User: The target is a VapC family toxin from a type II toxin-antitoxin system of Arthrobacter.

Target sequence: MTEFLLDSNALVLAMTSPDRLSDTARLIIEDLEIRTFASAASAYELAYKYSRGRLAVLDPIMTGYRQHVKRVVTEELSLSAEHALAAASLEWLHRDPFDRMIAAQAAVEGLTLVTSDRALQDFKLVSTIW

Starting binder sequence: SKLEEVGEKQLKKIEKVAKEAPPEKKEIAKAAIKSFKNTFKLYLEENADDEEDIDYLEAFGEFMISAIQ

The two are predicted to dock like this:
Amino acid sequence: MTEFLLDSNALVLAMTSPDRLSDTARLIIEDLEIRTFASAASAYELAYKYSRGRLAVLDPIMTGYRQHVKRVVTEELSLSAEHALAAASLEWLHRDPFDRMIAAQAAVEGLTLVTSDRALQDFKLVSTIW
Amino acid sequence: SKLEEVGEKQLKKIEKVAKEAPPEKKEIAKAAIKSFKNTFKLYLEENADDEEDIDYLEAFGEFMISAIQ
Repeated sequence: MTEFLLDSNALVLAMTSPDRLSDTARLIIEDLEIRTFASAASAYELAYKYSRGRLAVLDPIMTGYRQHVKRVVTEELSLSAEHALAAASLEWLHRDPFDRMIAAQAAVEGLTLVTSDRALQDFKLVSTIW
Repeated sequence: SKLEEVGEKQLKKIEKVAKEAPPEKKEIAKAAIKSFKNTFKLYLEENADDEEDIDYLEAFGEFMISAIQ
């Protein structure tokens, strides 16, 4: 059974504006029998962007962030040594370290990445859906 | 450069936390150092040195520290 990892943008949309998800992503996230994950890397990336005033859409969910994440995914995936080593080794010129970490976690854990990001969609090591 | 200063400062912070890490965290500490070094190298190679890039690198450094602690 395919299990899914949301990238940071998909996670934000699921929590704030699910009508902006693709039909496919929304059906995956809304199906309670489908296991979905959010990365701990997303928590750090979103907290950073929020503290810099760059994601005002997060105002209603940053207090109680973990409660909101639990409403839209099955589980939050923590960082392992295997994830960090894989991220450091990716043959990929994309420099965003949070994207690299999320892609590495998807590859190591055998998850399909829910993303609209073309760079992630073009990365051949990871299966993606939108 | 500011990028070099912030990146080196973050790396030293990660290395300090890694040195003090308990035995069960030694493997993730090594992995975190390697991951941060690779990111820092990519930033230097691409001259990713505007304020947003540098702040993002610093945030990734804090994520690496949290993974060890």

Advisor: All structures and binding outcomes discussed here are computed rather than measured.

User: What happens when the binder gets Y56W and S66D?

Advisor: Predicted binding is greatly reduced. On the binder's third helix, Y56 hydrogen-bonds to target E45 and D96 while lying against Y48, K49, P97 and F98. Tryptophan keeps most of that packing but lacks the hydroxyl and loses the hydrogen bonds. Binder D66 bonds to target Y44 just as the serine does. The visible loss is mainly at position 56, though either change could be responsible.

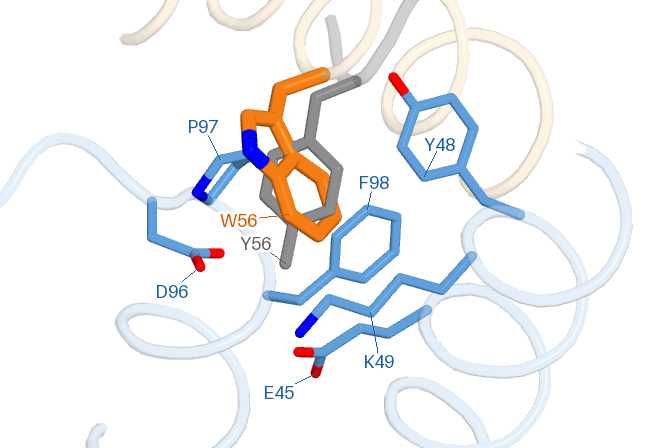
Y56W, with the old side chain gray, the new one orange, and target E45, Y48, K49, D96, P97 and F98 blue. Throughout, dashed lines are the polar contacts of just the one model drawn; the discussion ignores those that don't recur across predictions.

User: What about A31N with F63Q?

Advisor: This variant is strongly disfavored by the calculation, and it cannot be placed reliably on the target. In the starting binder, A31 on the second helix touches target A81, A84 and L85, while F63 on the third sits among target A40, A41, Y44, L79, F98 and M101. Both surfaces are largely nonpolar, so amides would probably shed water there without finding good partners.

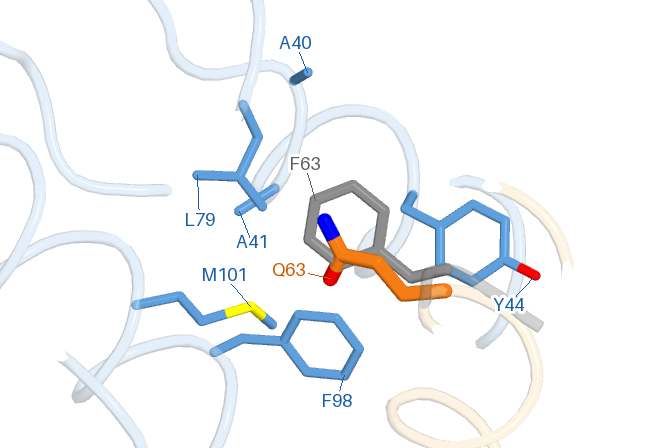
F63Q among target A40, A41, Y44, L79, F98 and M101.

User: And E52F alone?

Advisor: It is a poorer predicted binder than the start. Binder E52, on the third helix, forms a salt bridge with target R54. Phenylalanine still touches that arginine but cannot pair with its charge, which plausibly explains the decline. Binder A31 and N38 also lose touch with target A81 and A88, respectively.

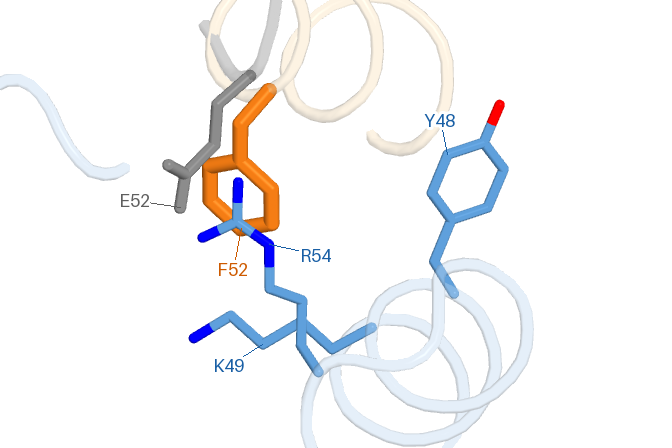
E52F beside target Y48, K49 and R54.

User: How does T39Q with F63M fare?

Advisor: Predicted binding is essentially unchanged, so the starting design stays. On the binder's second helix, Q39 keeps threonine's contact with target P97 and adds a hydrogen bond to the R95 backbone, while binder N38 gains one to the backbone of target A88. However, methionine gives up the ring's contacts with target A40 and L79, and binder Y56 loses its bond to target D96. Gains and losses may cancel.

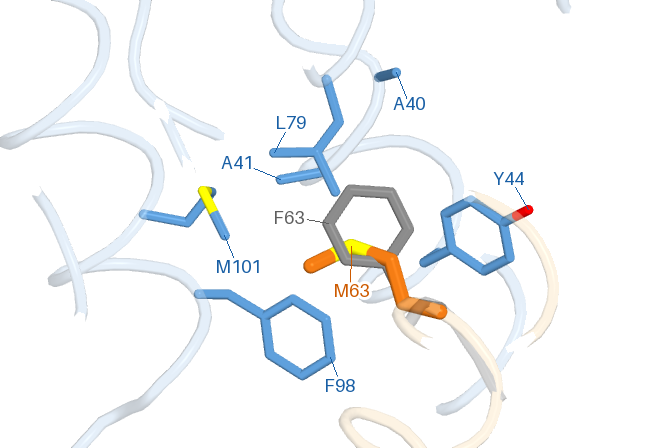
F63M with target A40, A41, Y44, L79, F98 and M101.

User: What does D55E do?

Advisor: The modelled interface improves, and this becomes the best design so far. Binder D55, on the third helix, rests against target Y48 and forms a salt bridge with R52. Glutamate keeps the bridge and lies against R52 instead of Y48. Its extra methylene may let the charges meet more comfortably.

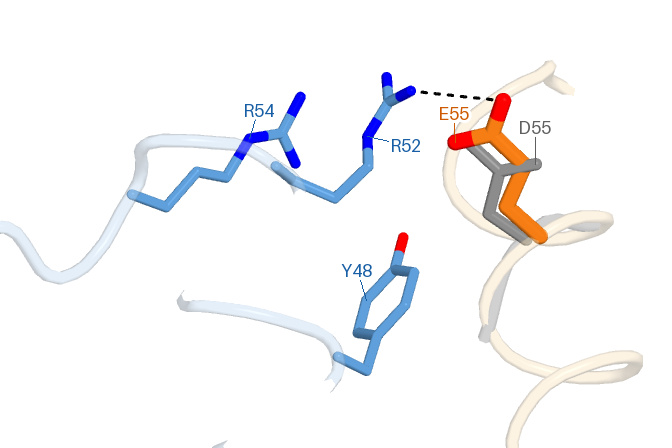
D55E near target Y48, R52 and R54.

User: With E55 in place, what about E52I and D53E?

Advisor: Together they are predicted to destabilize the complex considerably. Isoleucine at binder position 52 still touches target R54 but forfeits the salt bridge, as phenylalanine does. Next door, binder E53 preserves the aspartate's bridge to target R95, while binder N38 loses contact with target A88. The lost charge pair is a reasonable suspect, although the longer acid may also contribute.

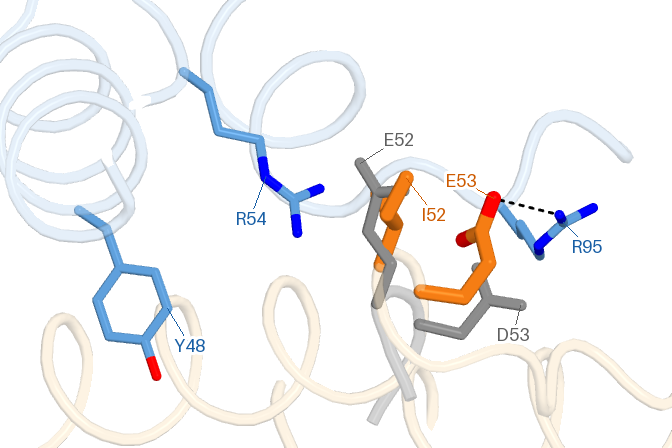
E52I and D53E with target Y48, R54 and R95.

User: What comes of A48Y in the binder?

Advisor: The calculation rates it about level with the best design so far, and it is not kept. This loop position touches target R95 as either alanine or tyrosine. Around it, binder Y43 gains a hydrogen bond to the target's R95 backbone and binder E46 reaches target L93, but binder L42 loses target R95 and R100. The larger ring seems merely to redistribute contacts.

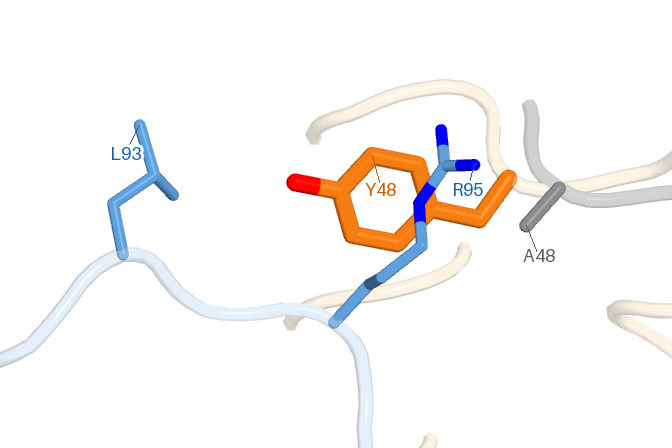
Binder A48Y beside target L93 and R95.

User: How about A31W with F60D?

Advisor: Predicted binding falls sharply, with no dependable bound arrangement. Binder A31 sits close against the target helix bearing A81, A84 and L85, where tryptophan probably lacks room. Binder F60, on the third helix, covers target P97, F98 and M101, and aspartate would bring a charge onto that hydrophobic patch. Either could be enough.

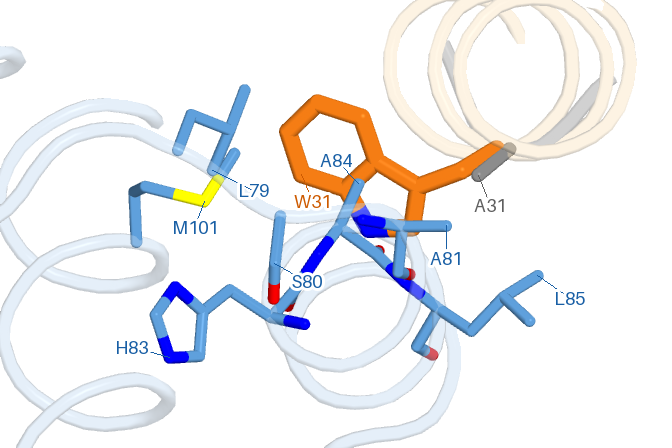
A31W, with the variant laid onto the earlier design's pose, near target A81, A84, L85 and their neighbors.

User: And I28R with D53H?

Advisor: This is a far poorer predicted binder, and its position on the target is uncertain. Binder I28, on the second helix, lies along target L79, S80 and A81, which offer arginine no opposite charge. Histidine, being mostly neutral, is unlikely to replace the salt bridge from binder D53 to target R95. Both explanations are inferred from the old contacts alone.

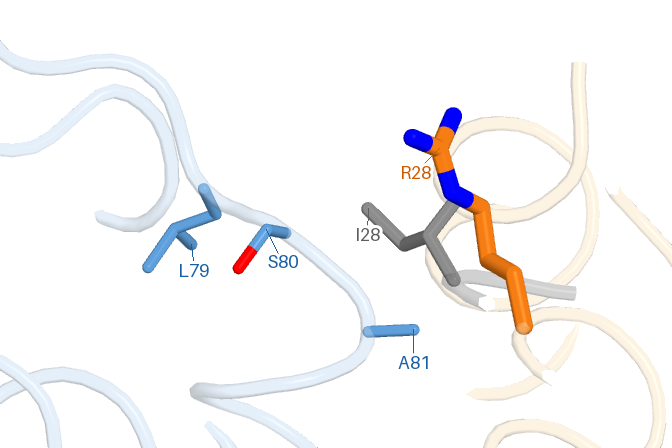
I28R next to target L79, S80 and A81.

User: What does A31S do by itself?

Advisor: The modelled interface deteriorates markedly. Serine retains alanine's contacts with target A81, A84 and L85 and even hydrogen-bonds to the A81 backbone, while binder E27 loses contact with that residue. These contacts do not explain so large a drop. Burying a hydroxyl may cost more than the new bond returns.

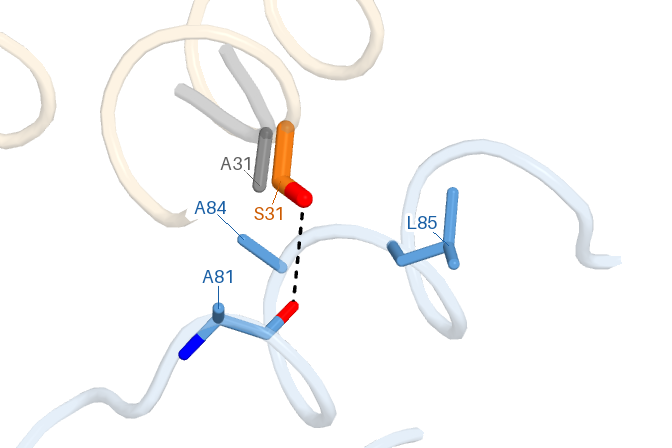
A31S against target A81, A84 and L85.

User: What happens with F60W and S66F?

Advisor: The pair is heavily disfavored by the calculation, and the binder shifts on the target. Binder W60 keeps target P97 but trades F98 and M101 for A87 and R100. Binder F66 meets target L79 in place of serine's hydrogen bond to Y44, and binder I28 comes away from target L79 and S80. The added bulk may not fit the original arrangement.

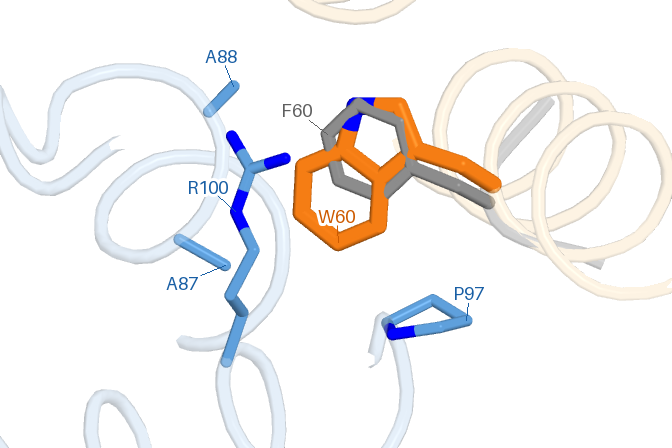
F60W, with the old binder laid onto the new pose, near target A87, A88, P97 and R100.

User: What about I28L with E55D?

Advisor: There is little difference in predicted binding, so the best design so far keeps I28 and E55. Leucine touches target L79, S80 and A81 just as isoleucine does. Binder D55 maintains the salt bridge to target R52 and returns to target Y48, now also bonding to it through its own backbone. Since glutamate is favored when changed alone, leucine may be offsetting the reversal.

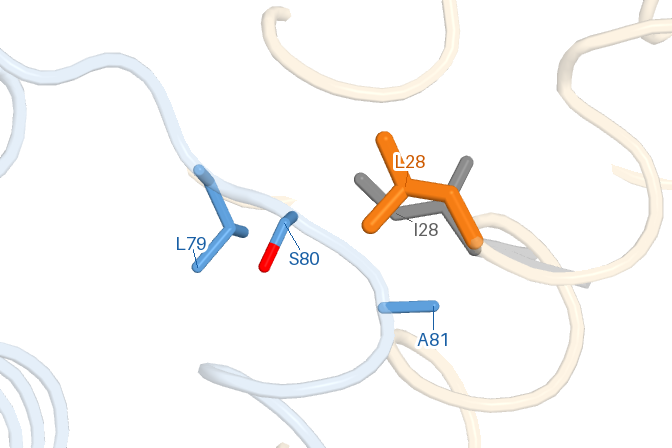
I28L alongside target L79, S80 and A81.

User: And A59D?

Advisor: It is predicted to destabilize the complex severely, leaving no trustworthy model of the new contacts. In the best design so far, A59 on the binder's third helix nestles against target Y48 and F98. A larger, charged side chain would probably be crowded and poorly hydrated against those rings.

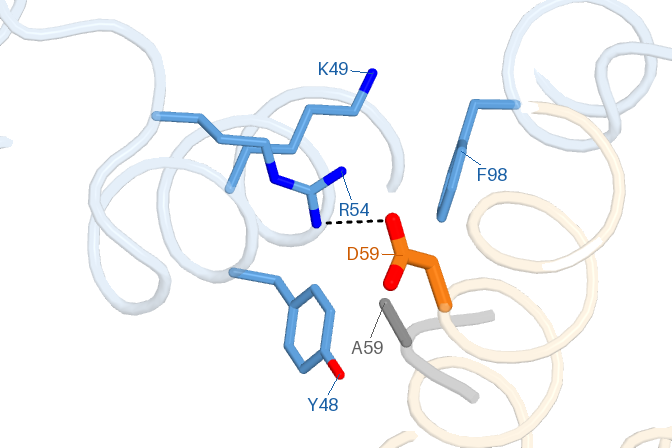
A59D near target Y48, K49, R54 and F98.

User: How does A31E with D53I turn out?

Advisor: Predicted binding is much reduced, and the binder has no well-defined placement. Glutamate would put a charge where binder A31 meets target A81, A84 and L85, while isoleucine cannot form binder D53's salt bridge to target R95. The effects are not separated, but the outcome fits a preference for a small nonpolar residue at position 31.

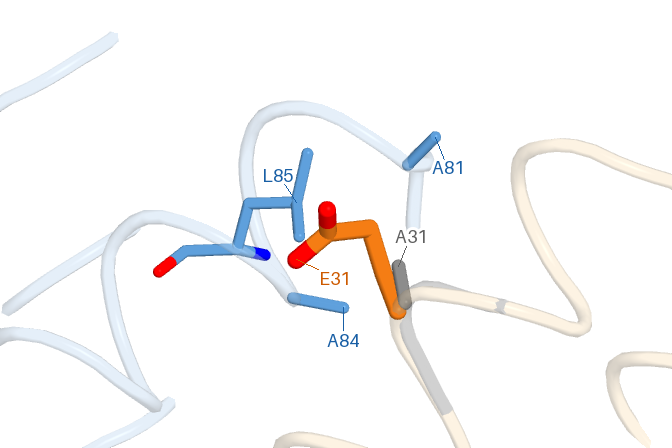
A31E, with the variant laid onto the earlier design's pose, beside target A81, A84 and L85.

User: What about E46Y with Y56F?

Advisor: This variant is a much poorer predicted binder, too uncertain in position for its contacts to be read. Binder E46, on the second helix, forms a salt bridge with target R95 that tyrosine cannot make. Phenylalanine lacks the hydroxyl that binder Y56 offers target E45 and D96. Removing both sets of polar interactions without compensation may be the cause.

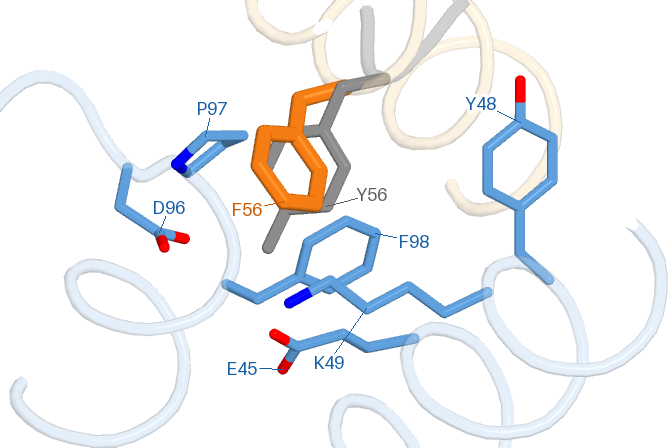
Y56F among target E45, Y48, K49, D96, P97 and F98.

User: What do I28L and Y56D do together?

Advisor: Predicted binding is improved, and both changes join E55 in the best design so far. Binder L28 keeps isoleucine's contacts with target L79, S80 and A81. Binder D56 gives up the tyrosine's packing and its hydrogen bonds to target E45 and D96, but forms a salt bridge with target K49. That pairing, unavailable to tryptophan or phenylalanine, may compensate despite the like charge of target D96 nearby. Neither change is tested alone, so the credit cannot be divided.

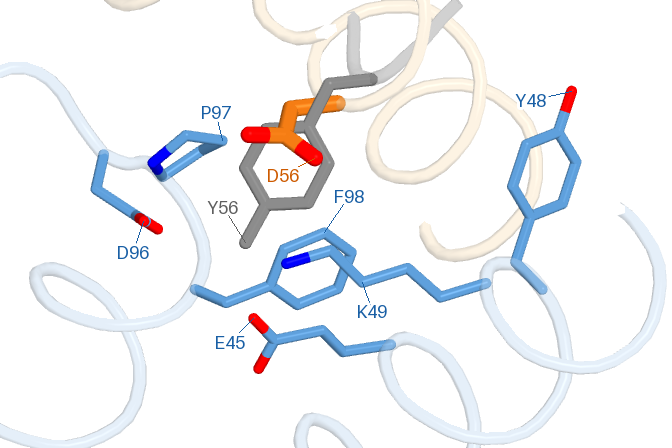
Y56D with target E45, Y48, K49, D96, P97 and F98.

User: And T39Q with E46Q?

Advisor: The calculation favors this variant, and both changes are kept. Binder Q39 again adds a hydrogen bond to the backbone of target R95 while staying against P97. Binder Q46 exchanges the salt bridge with target R95 for hydrogen bonds to that residue and the L93 backbone. Elsewhere, binder S35 and M64 gain contacts with target A84 and L79, while binder L28 and A31 lose target A81 and A84, respectively. Bonding to this target loop's backbone may underlie the gain, though neither glutamine is isolated.

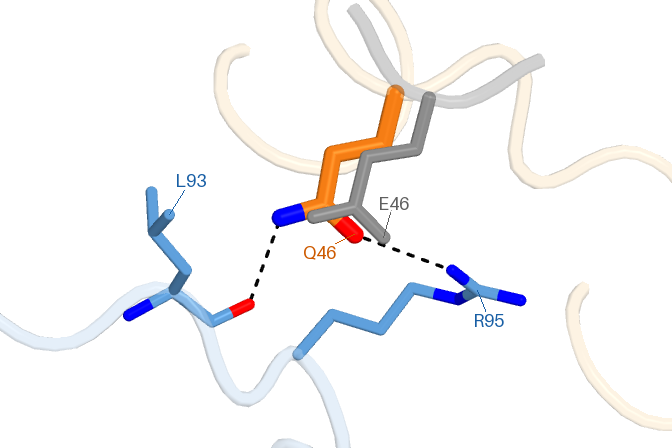
E46Q beside target L93 and R95.

User: Which design is best overall?

Advisor: The one carrying I28L, T39Q, E46Q, D55E and Y56D. It is a far better predicted binder than the start, and its interface is modelled with confidence.

Its sequence: SKLEEVGEKQLKKIEKVAKEAPPEKKELAKAAIKSFKNQFKLYLEQNADDEEDIEDLEAFGEFMISAIQ

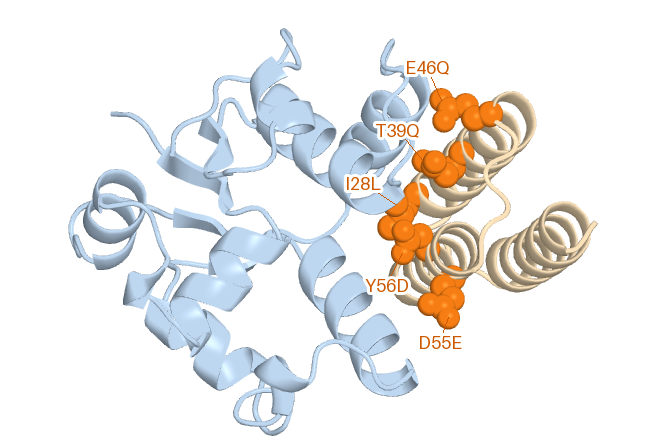
The final complex, with the target pale blue, the binder pale orange and side chains that differ from the start as orange spheres.

User: What does this target want from a binder?

Advisor: The predictions favor a closely fitted nonpolar core. Binder F60 and F63 cover the target surface around Y44, L79, P97, F98 and M101, with leucine or isoleucine at binder position 28 beside target L79. Alanine suits binder positions 31 and 59, where even the single changes A31S and A59D greatly reduce predicted binding.

Around that core, they favor acids facing the target's basic residues: binder D53 at target R95, binder E55 at target R52 and R54, and binder D56 at target K49. Binder E52 also appears worth keeping, although its salt bridge is absent from the final model. Glutamines at binder positions 39 and 46 are favored as a pair, reaching the target backbone at R95 and L93.

The predictions disfavor variants that put polar or charged groups into the core, enlarge residues 60 and 66 together, or replace the acids at 52 and 53 with uncharged side chains, though much of that evidence comes from paired changes.